Designing a minibinder for ribosomal protein bS6

How can a small helical protein cover an exposed beta sheet where oily side chains lie among charged and polar ones? Burying the oily groups is favorable, but any polar group that loses its water needs a new partner. That was the problem posed by the target here, small ribosomal subunit protein bS6 from Candidatus Cloacimonadota.

Target sequence: MRAYESLIIFDPSCSNDDVEQEINKLTEIVTNEKGKVIEVNRWGKKKLSFRINKKNMGNFVAFQFFLLPEKIGAFKEYFKFNDMVLRNNLMRVEIEIEIPYDSYEDEIEGEKHE

Starting binder, 81 residues: DNEVKRLIRRGYNAAKSFLQSISDEDDDDGGGLSEGRRRAIRARLTSLKSQLQTYEPDPKIRASEAFQMAMLALDVALPNL

Every structure and binding verdict here came from computation, not experiment. The starting binder met the sheet through helices 1 and 4. Each trial mutated the parent sequence, meaning the best design up to that point, and was compared with it.

1. R9->L and Q20->I, both in helix 1, were predicted to make the design bind better. R9 had formed a salt bridge with target E94, whereas leucine lay against target M91. Isoleucine gave up the hydrogen bonds from Q20 to target E39 and N41 but still touched the latter. Nonpolar contact may have outweighed the lost polar bonds, and both mutations were kept.

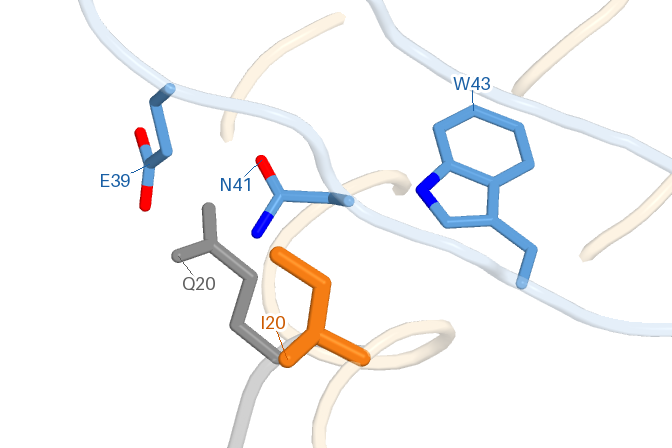
Q20->I beside target E39, N41 and W43, with the old side chain gray, the new one orange and target residues blue. Each close-up shows one of several predicted models, with close polar atoms joined by dashes; the text follows the consensus of the predictions, so the two can differ.

2. With L9->F, D27->P, E65->K and Q68->L, the design was far less likely to bind, by the model. Phenylalanine still met target M91, loop position 27 stayed off the interface, and position 68 remained marginal. In helix 4, E65 had hydrogen bonded to the backbone of target L90, while lysine put a like charge near target K76. Repulsion may have contributed, as may the loss of binder K16's salt bridge to target E39.

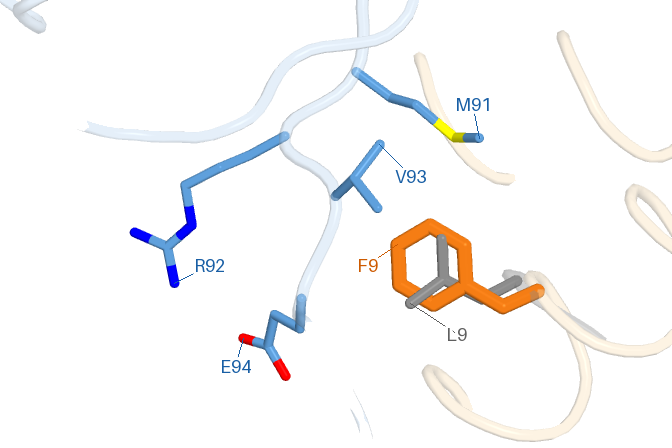
L9->F with target M91, R92, V93 and E94.

3. I22->V and E65->K were expected to reduce affinity sharply. The shorter valine in helix 1 only grazed target K46, where isoleucine had rested, and K65 again lacked the bond to target L90. Binder K16 also lost target E39. This second setback cast suspicion on E65->K, though it was never tested alone.

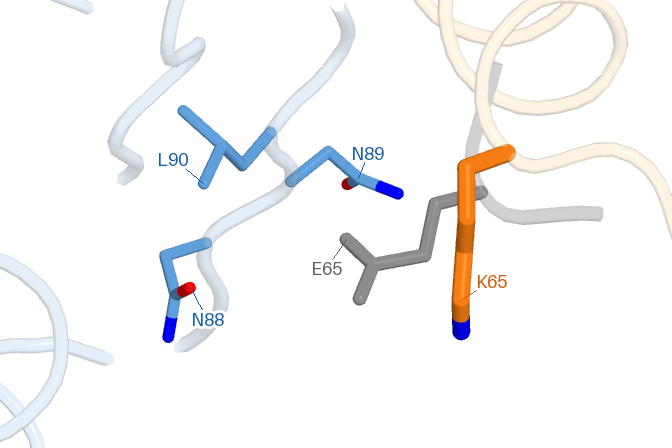
E65->K with target N88, N89 and L90.

4. S23->D and M69->K were predicted to destabilize the complex greatly. From helix 4, M69 had nestled among target E5, L7, N89, L90 and M91. Lysine formed a salt bridge with target E5, and loop residue D23 leaned on target W43, but the binder shifted. The new ion pair probably could not repay the cost of putting a charge in a partly oily site.

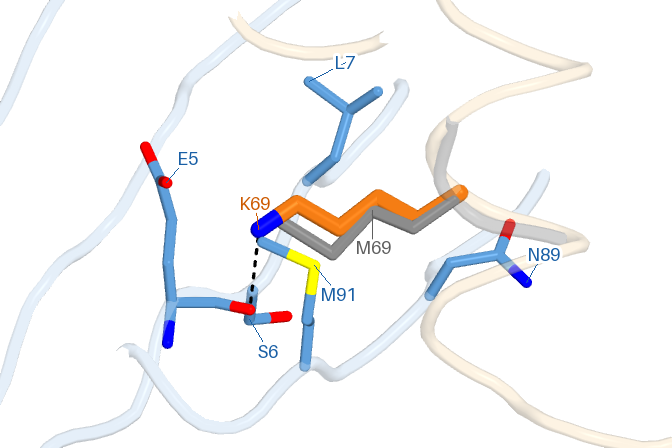
M69->K with target E5, L7, N89 and M91, the old binder overlaid on the new pose.

5. The variant carrying L19->M, D27->E, L72->I and A73->D was predicted to bind far worse. It could not be placed reliably on the target, so its contacts were unknown. In the parent sequence, L19 and A73 had touched target W43, and L72 had touched target L7. An aspartate against the tryptophan ring was one plausible culprit.

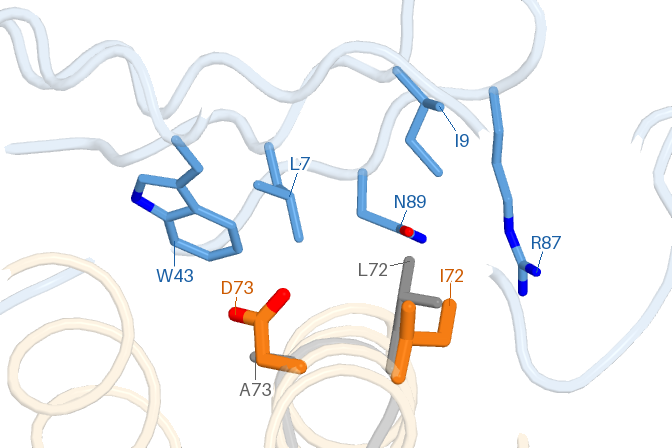
L72->I and A73->D overlaid on the earlier pose, with target L7, I9 and W43.

6. Together, I20->T, S23->A, D28->G and P79->A were expected to enhance affinity. Threonine traded isoleucine's contact with target N41 for a hydrogen bond to target W43, and A23 settled against that tryptophan, which serine had only brushed. G28, in the loop, made no lasting contact. In helix 4, A79 newly reached target S49, while binder N80 gained target K46 and a hydrogen bond to the backbone of target K47. Removing proline may have let the helix end adjust. Although some packing was lost elsewhere, all four mutations entered the parent sequence.

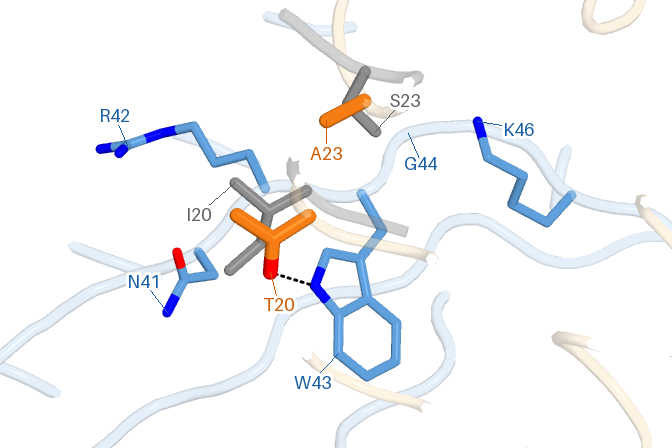
I20->T and S23->A with target N41, R42 and W43.

7. M69->T, D75->L and N80->Q, all in helix 4, left the design much less likely to bind, by the model. Threonine retained target L7, N89 and M91 but lost methionine's reach to target E5, S6 and L90. L75 gained target F50 and Q80 kept the bond to target K47, while binder L9 lost its packing. An underfilled site at position 69 seemed the likeliest cause.

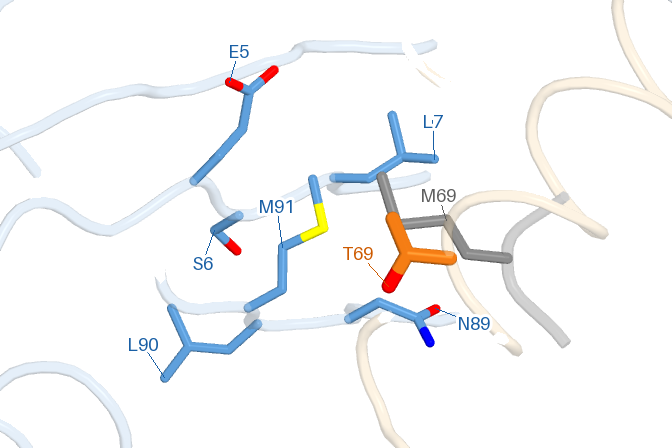
M69->T with target E5, S6, L7, N89, L90 and M91.

8. Y12->R, I22->S, D26->N and Q68->A were predicted to destabilize the complex severely. Y12, in helix 1, had hydrogen bonded to target E5 while lying against it and target M91. Arginine made a salt bridge to that glutamate instead, and S22 swapped packing for a hydrogen bond to target K46. Little changed at positions 26 and 68. The new polar bonds apparently did not compensate, as binder L9 lost its packing and binder K16 lost target E39.

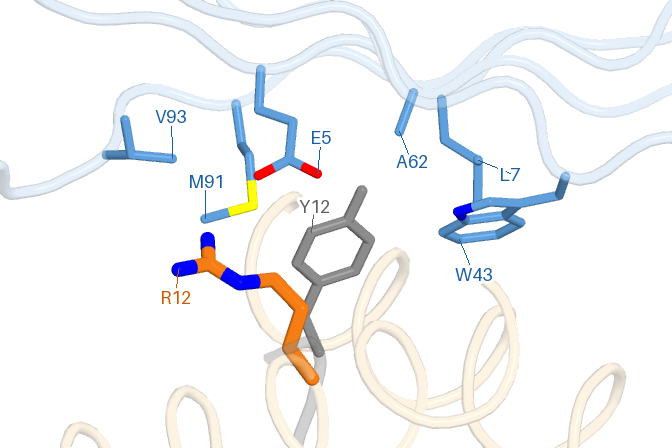
Y12->R with target E5, L7, W43 and M91.

9. After V4->L, G30->A and L33->Y, the design was predicted to bind better. Neither position 4 in helix 1 nor loop positions 30 and 33 held a steady contact with the target, before or after, so the contacts did not explain the gain. An effect on the binder's own fold was possible. All three mutations were carried forward.

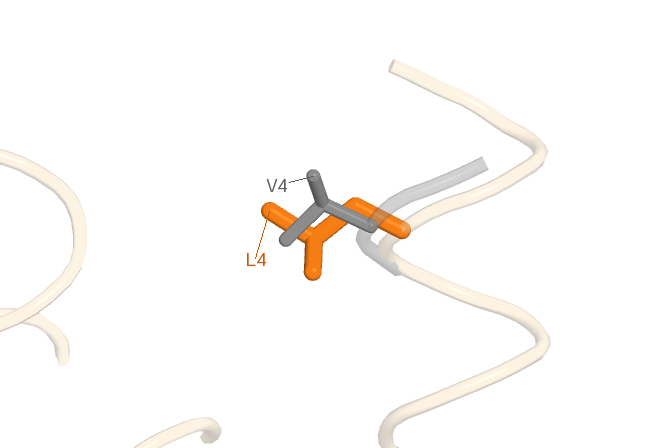
V4->L, with no target residue near enough to draw.

10. L9->I, L19->I and L72->M were expected to reduce affinity. Both helix 1 isoleucines kept the partners that the leucines had. In helix 4, methionine retained target I9 and F50 but left target L7 for F60 and R87, and binder T20 lost its bond to target W43. Even these conservative swaps seemed to disturb the fit.

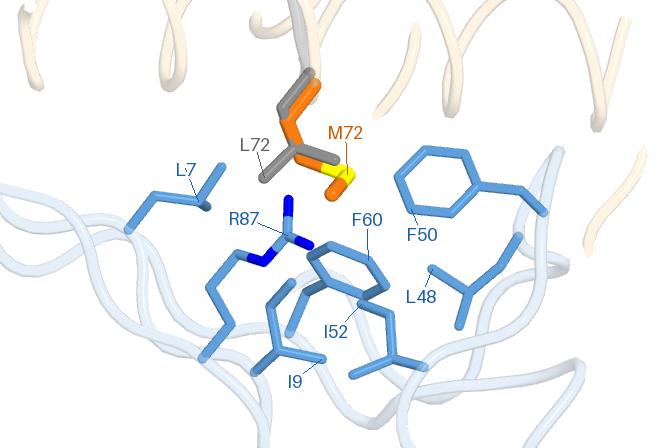
L72->M with target L7, I9, F50, F60 and R87.

11. A23->S, A66->G and D75->E left predicted affinity about the same. Serine rested on target W43 as alanine had, glycine loosened helix 4's contact with target M91, and E75 stayed at the fringe near target S49. Binder E65 gained a hydrogen bond to target N89, perhaps offsetting a small loss. The parent sequence was retained.

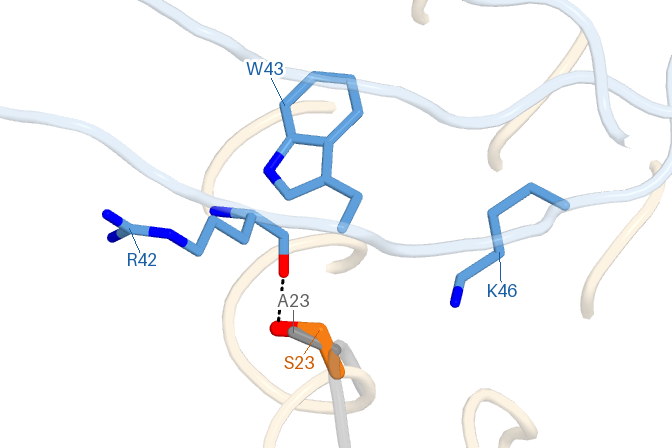
A23->S with target R42, W43 and K46.

12. K16->I with A23->L gave a design predicted to bind much worse. From helix 1, K16 had lain along target W43 and formed salt bridges with target E5 and E39. Both new side chains still met the tryptophan, but isoleucine could not pair with the acids, which probably explained much of the drop.

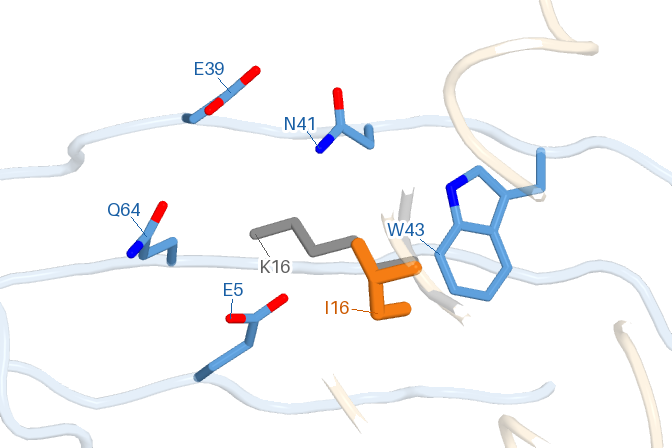
K16->I with target E5, E39 and W43.

13. L9->M, L72->E, D75->L and N80->F were expected to reduce affinity greatly. L72 had sat among target L7, I9 and F50, but glutamate left that oily patch and the binder shifted. M9 lost target V93 and F80 lost the bond to target K47, although L75 touched target S49. A charge facing the hydrophobic patch was a likely contributor.

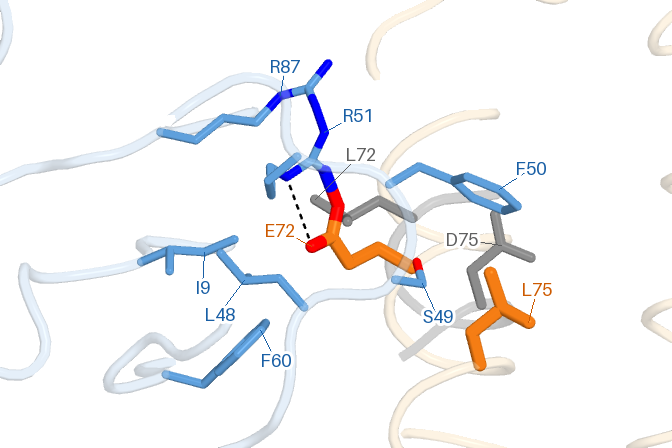
L72->E and D75->L with target I9, S49, F50, F60 and R87.

14. Y12->L, E25->K, D26->F and N80->R made the design far less likely to bind, by the model. No dependable arrangement of the complex emerged. Binder Y12, E25 and N80 had hydrogen bonded to target E5, K46 and K47, respectively. Leucine lacked tyrosine's hydroxyl, and the added positive charges may have been unwelcome near the target's lysines.

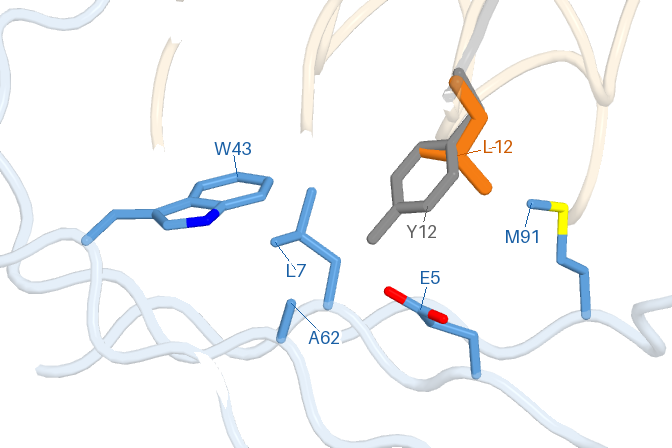
Y12->L overlaid on the earlier pose, with target E5, W43 and M91.

15. I22->A, S34->D and Q68->K were predicted to destabilize the complex. Alanine scarcely reached target K46, which isoleucine had pressed against. K68 lost glutamine's faint contact with target N89, and loop position 34 stayed clear of the target. Lost packing at position 22 may have mattered, despite new contacts from binder V76 and A79.

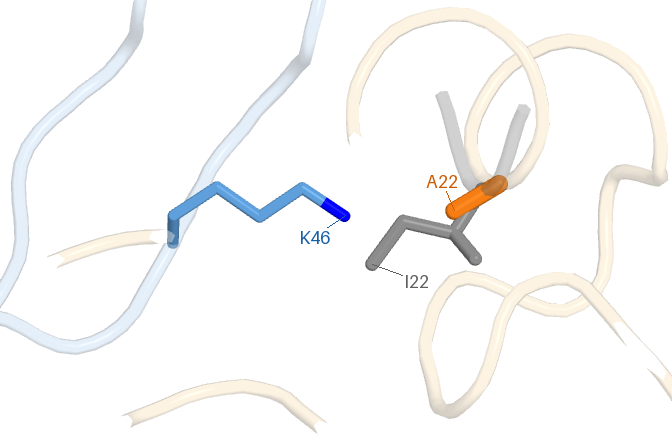
I22->A with target K46.

16. For Y12->H, K16->I, T20->V and G28->Y, the prediction was far worse binding, with a placement too uncertain to read. Binder Y12, K16 and T20 had supplied helix 1's polar bonds to target E5, E39 and W43, while G28 had only skimmed target K45 and K46. Replacing those bonding groups together plausibly unmoored the helix.

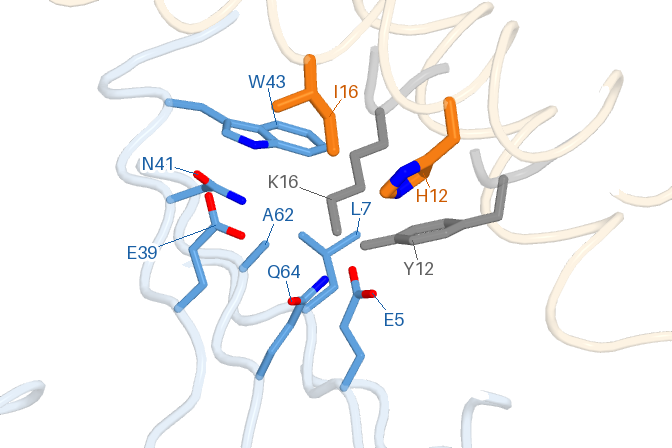
K16->I and Y12->H with target E5, E39 and W43.

17. Y12->F, K16->R and I22->Q were expected to reduce affinity by a wide margin. Phenylalanine lay against target E5, W43 and M91 but lacked tyrosine's hydrogen bond. Arginine kept the salt bridge to target E5 but not E39, and Q22 hardly met target K46. Preserving a ring and a charge was apparently not enough, though position 22 could have shared the blame.

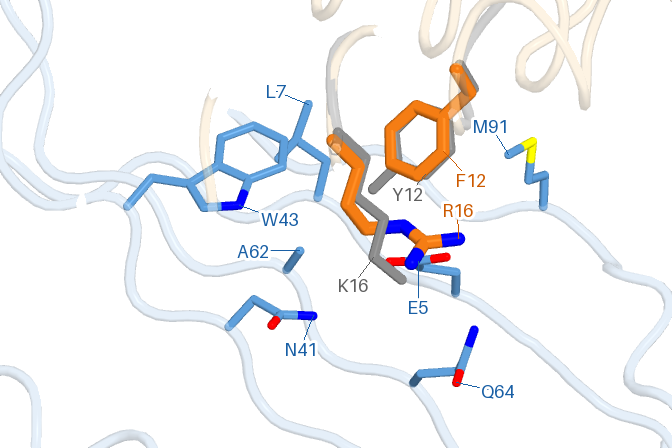
K16->R and Y12->F with target E5, W43 and M91.

18. L9->I, Y12->V and A66->L were predicted to destabilize the complex strongly. Position 9 moved from target M91 and V93 to target E94. V12 and L66 both still met target M91, but valine lost tyrosine's hold on target E5, and binder K16 lost target E39. Poorer pairing with the two acids was again a possible cause.

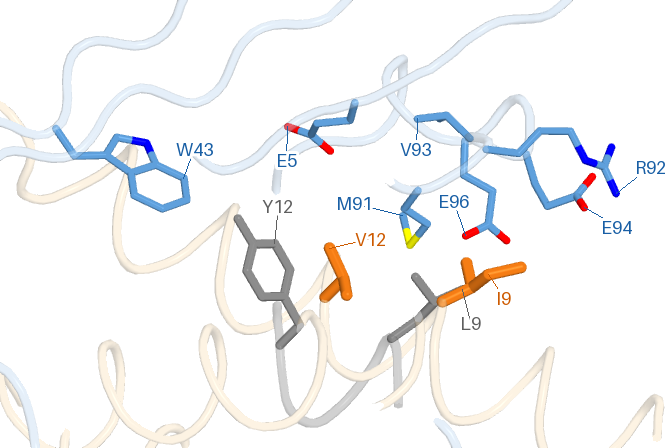
Y12->V and L9->I with target E5, M91, V93 and E94.

19. With T20->Q and V76->A, the design was about as likely to bind as before, by the model. Glutamine kept threonine's hydrogen bond to target W43 and added one to target N41, while alanine in helix 4 touched target F60 as valine had. The added contacts brought no net predicted gain, and the parent sequence stood.

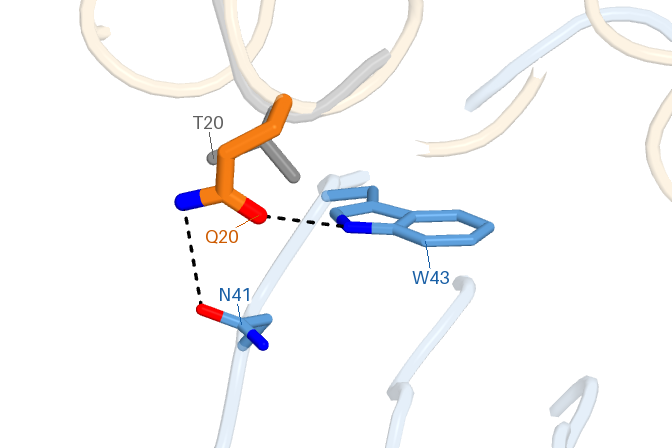
T20->Q with target N41 and W43.

The best design overall came from trial 9 and was predicted to bind far better than the start, with a confidently modelled interface. Its net mutations were V4->L, R9->L, Q20->T, S23->A, D28->G, G30->A, L33->Y and P79->A.

Final sequence: DNELKRLILRGYNAAKSFLTSIADEDDGDAGGYSEGRRRAIRARLTSLKSQLQTYEPDPKIRASEAFQMAMLALDVALANL

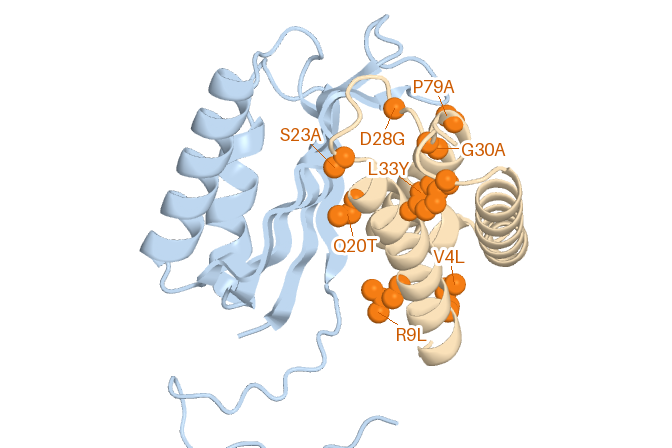
The final complex, with the target pale blue, the binder pale orange and side chains that differ from the start as orange spheres.

Against this target, the predictions favored a hydrophobic center with well-matched polar groups around it. In the center were binder M69 over target L7 and M91, binder L72 against target L7, I9 and F50, and binder L9 beside target M91 and V93. The target's acids were best served by binder Y12, whose hydroxyl could reach target E5, and binder K16, which bridged target E5 and E39. Binder L19, a small residue at 23 and a hydrogen bonding side chain at 20 suited target W43. At the edges, the favored design placed I22 against target K46 and used E65 and N80 to bond to the target's backbone.

Because mutations always came in groups, these individual preferences remained inferences. The predictions argued against a charge at binder position 69, 72 or 73, lysine at 65, shorter side chains at 22 or 69, and even similar-looking replacements for Y12 and K16. They left room for modest changes at binder positions 20, 23, 66, 75 and 76, and suggested that residues away from the interface were worth varying too.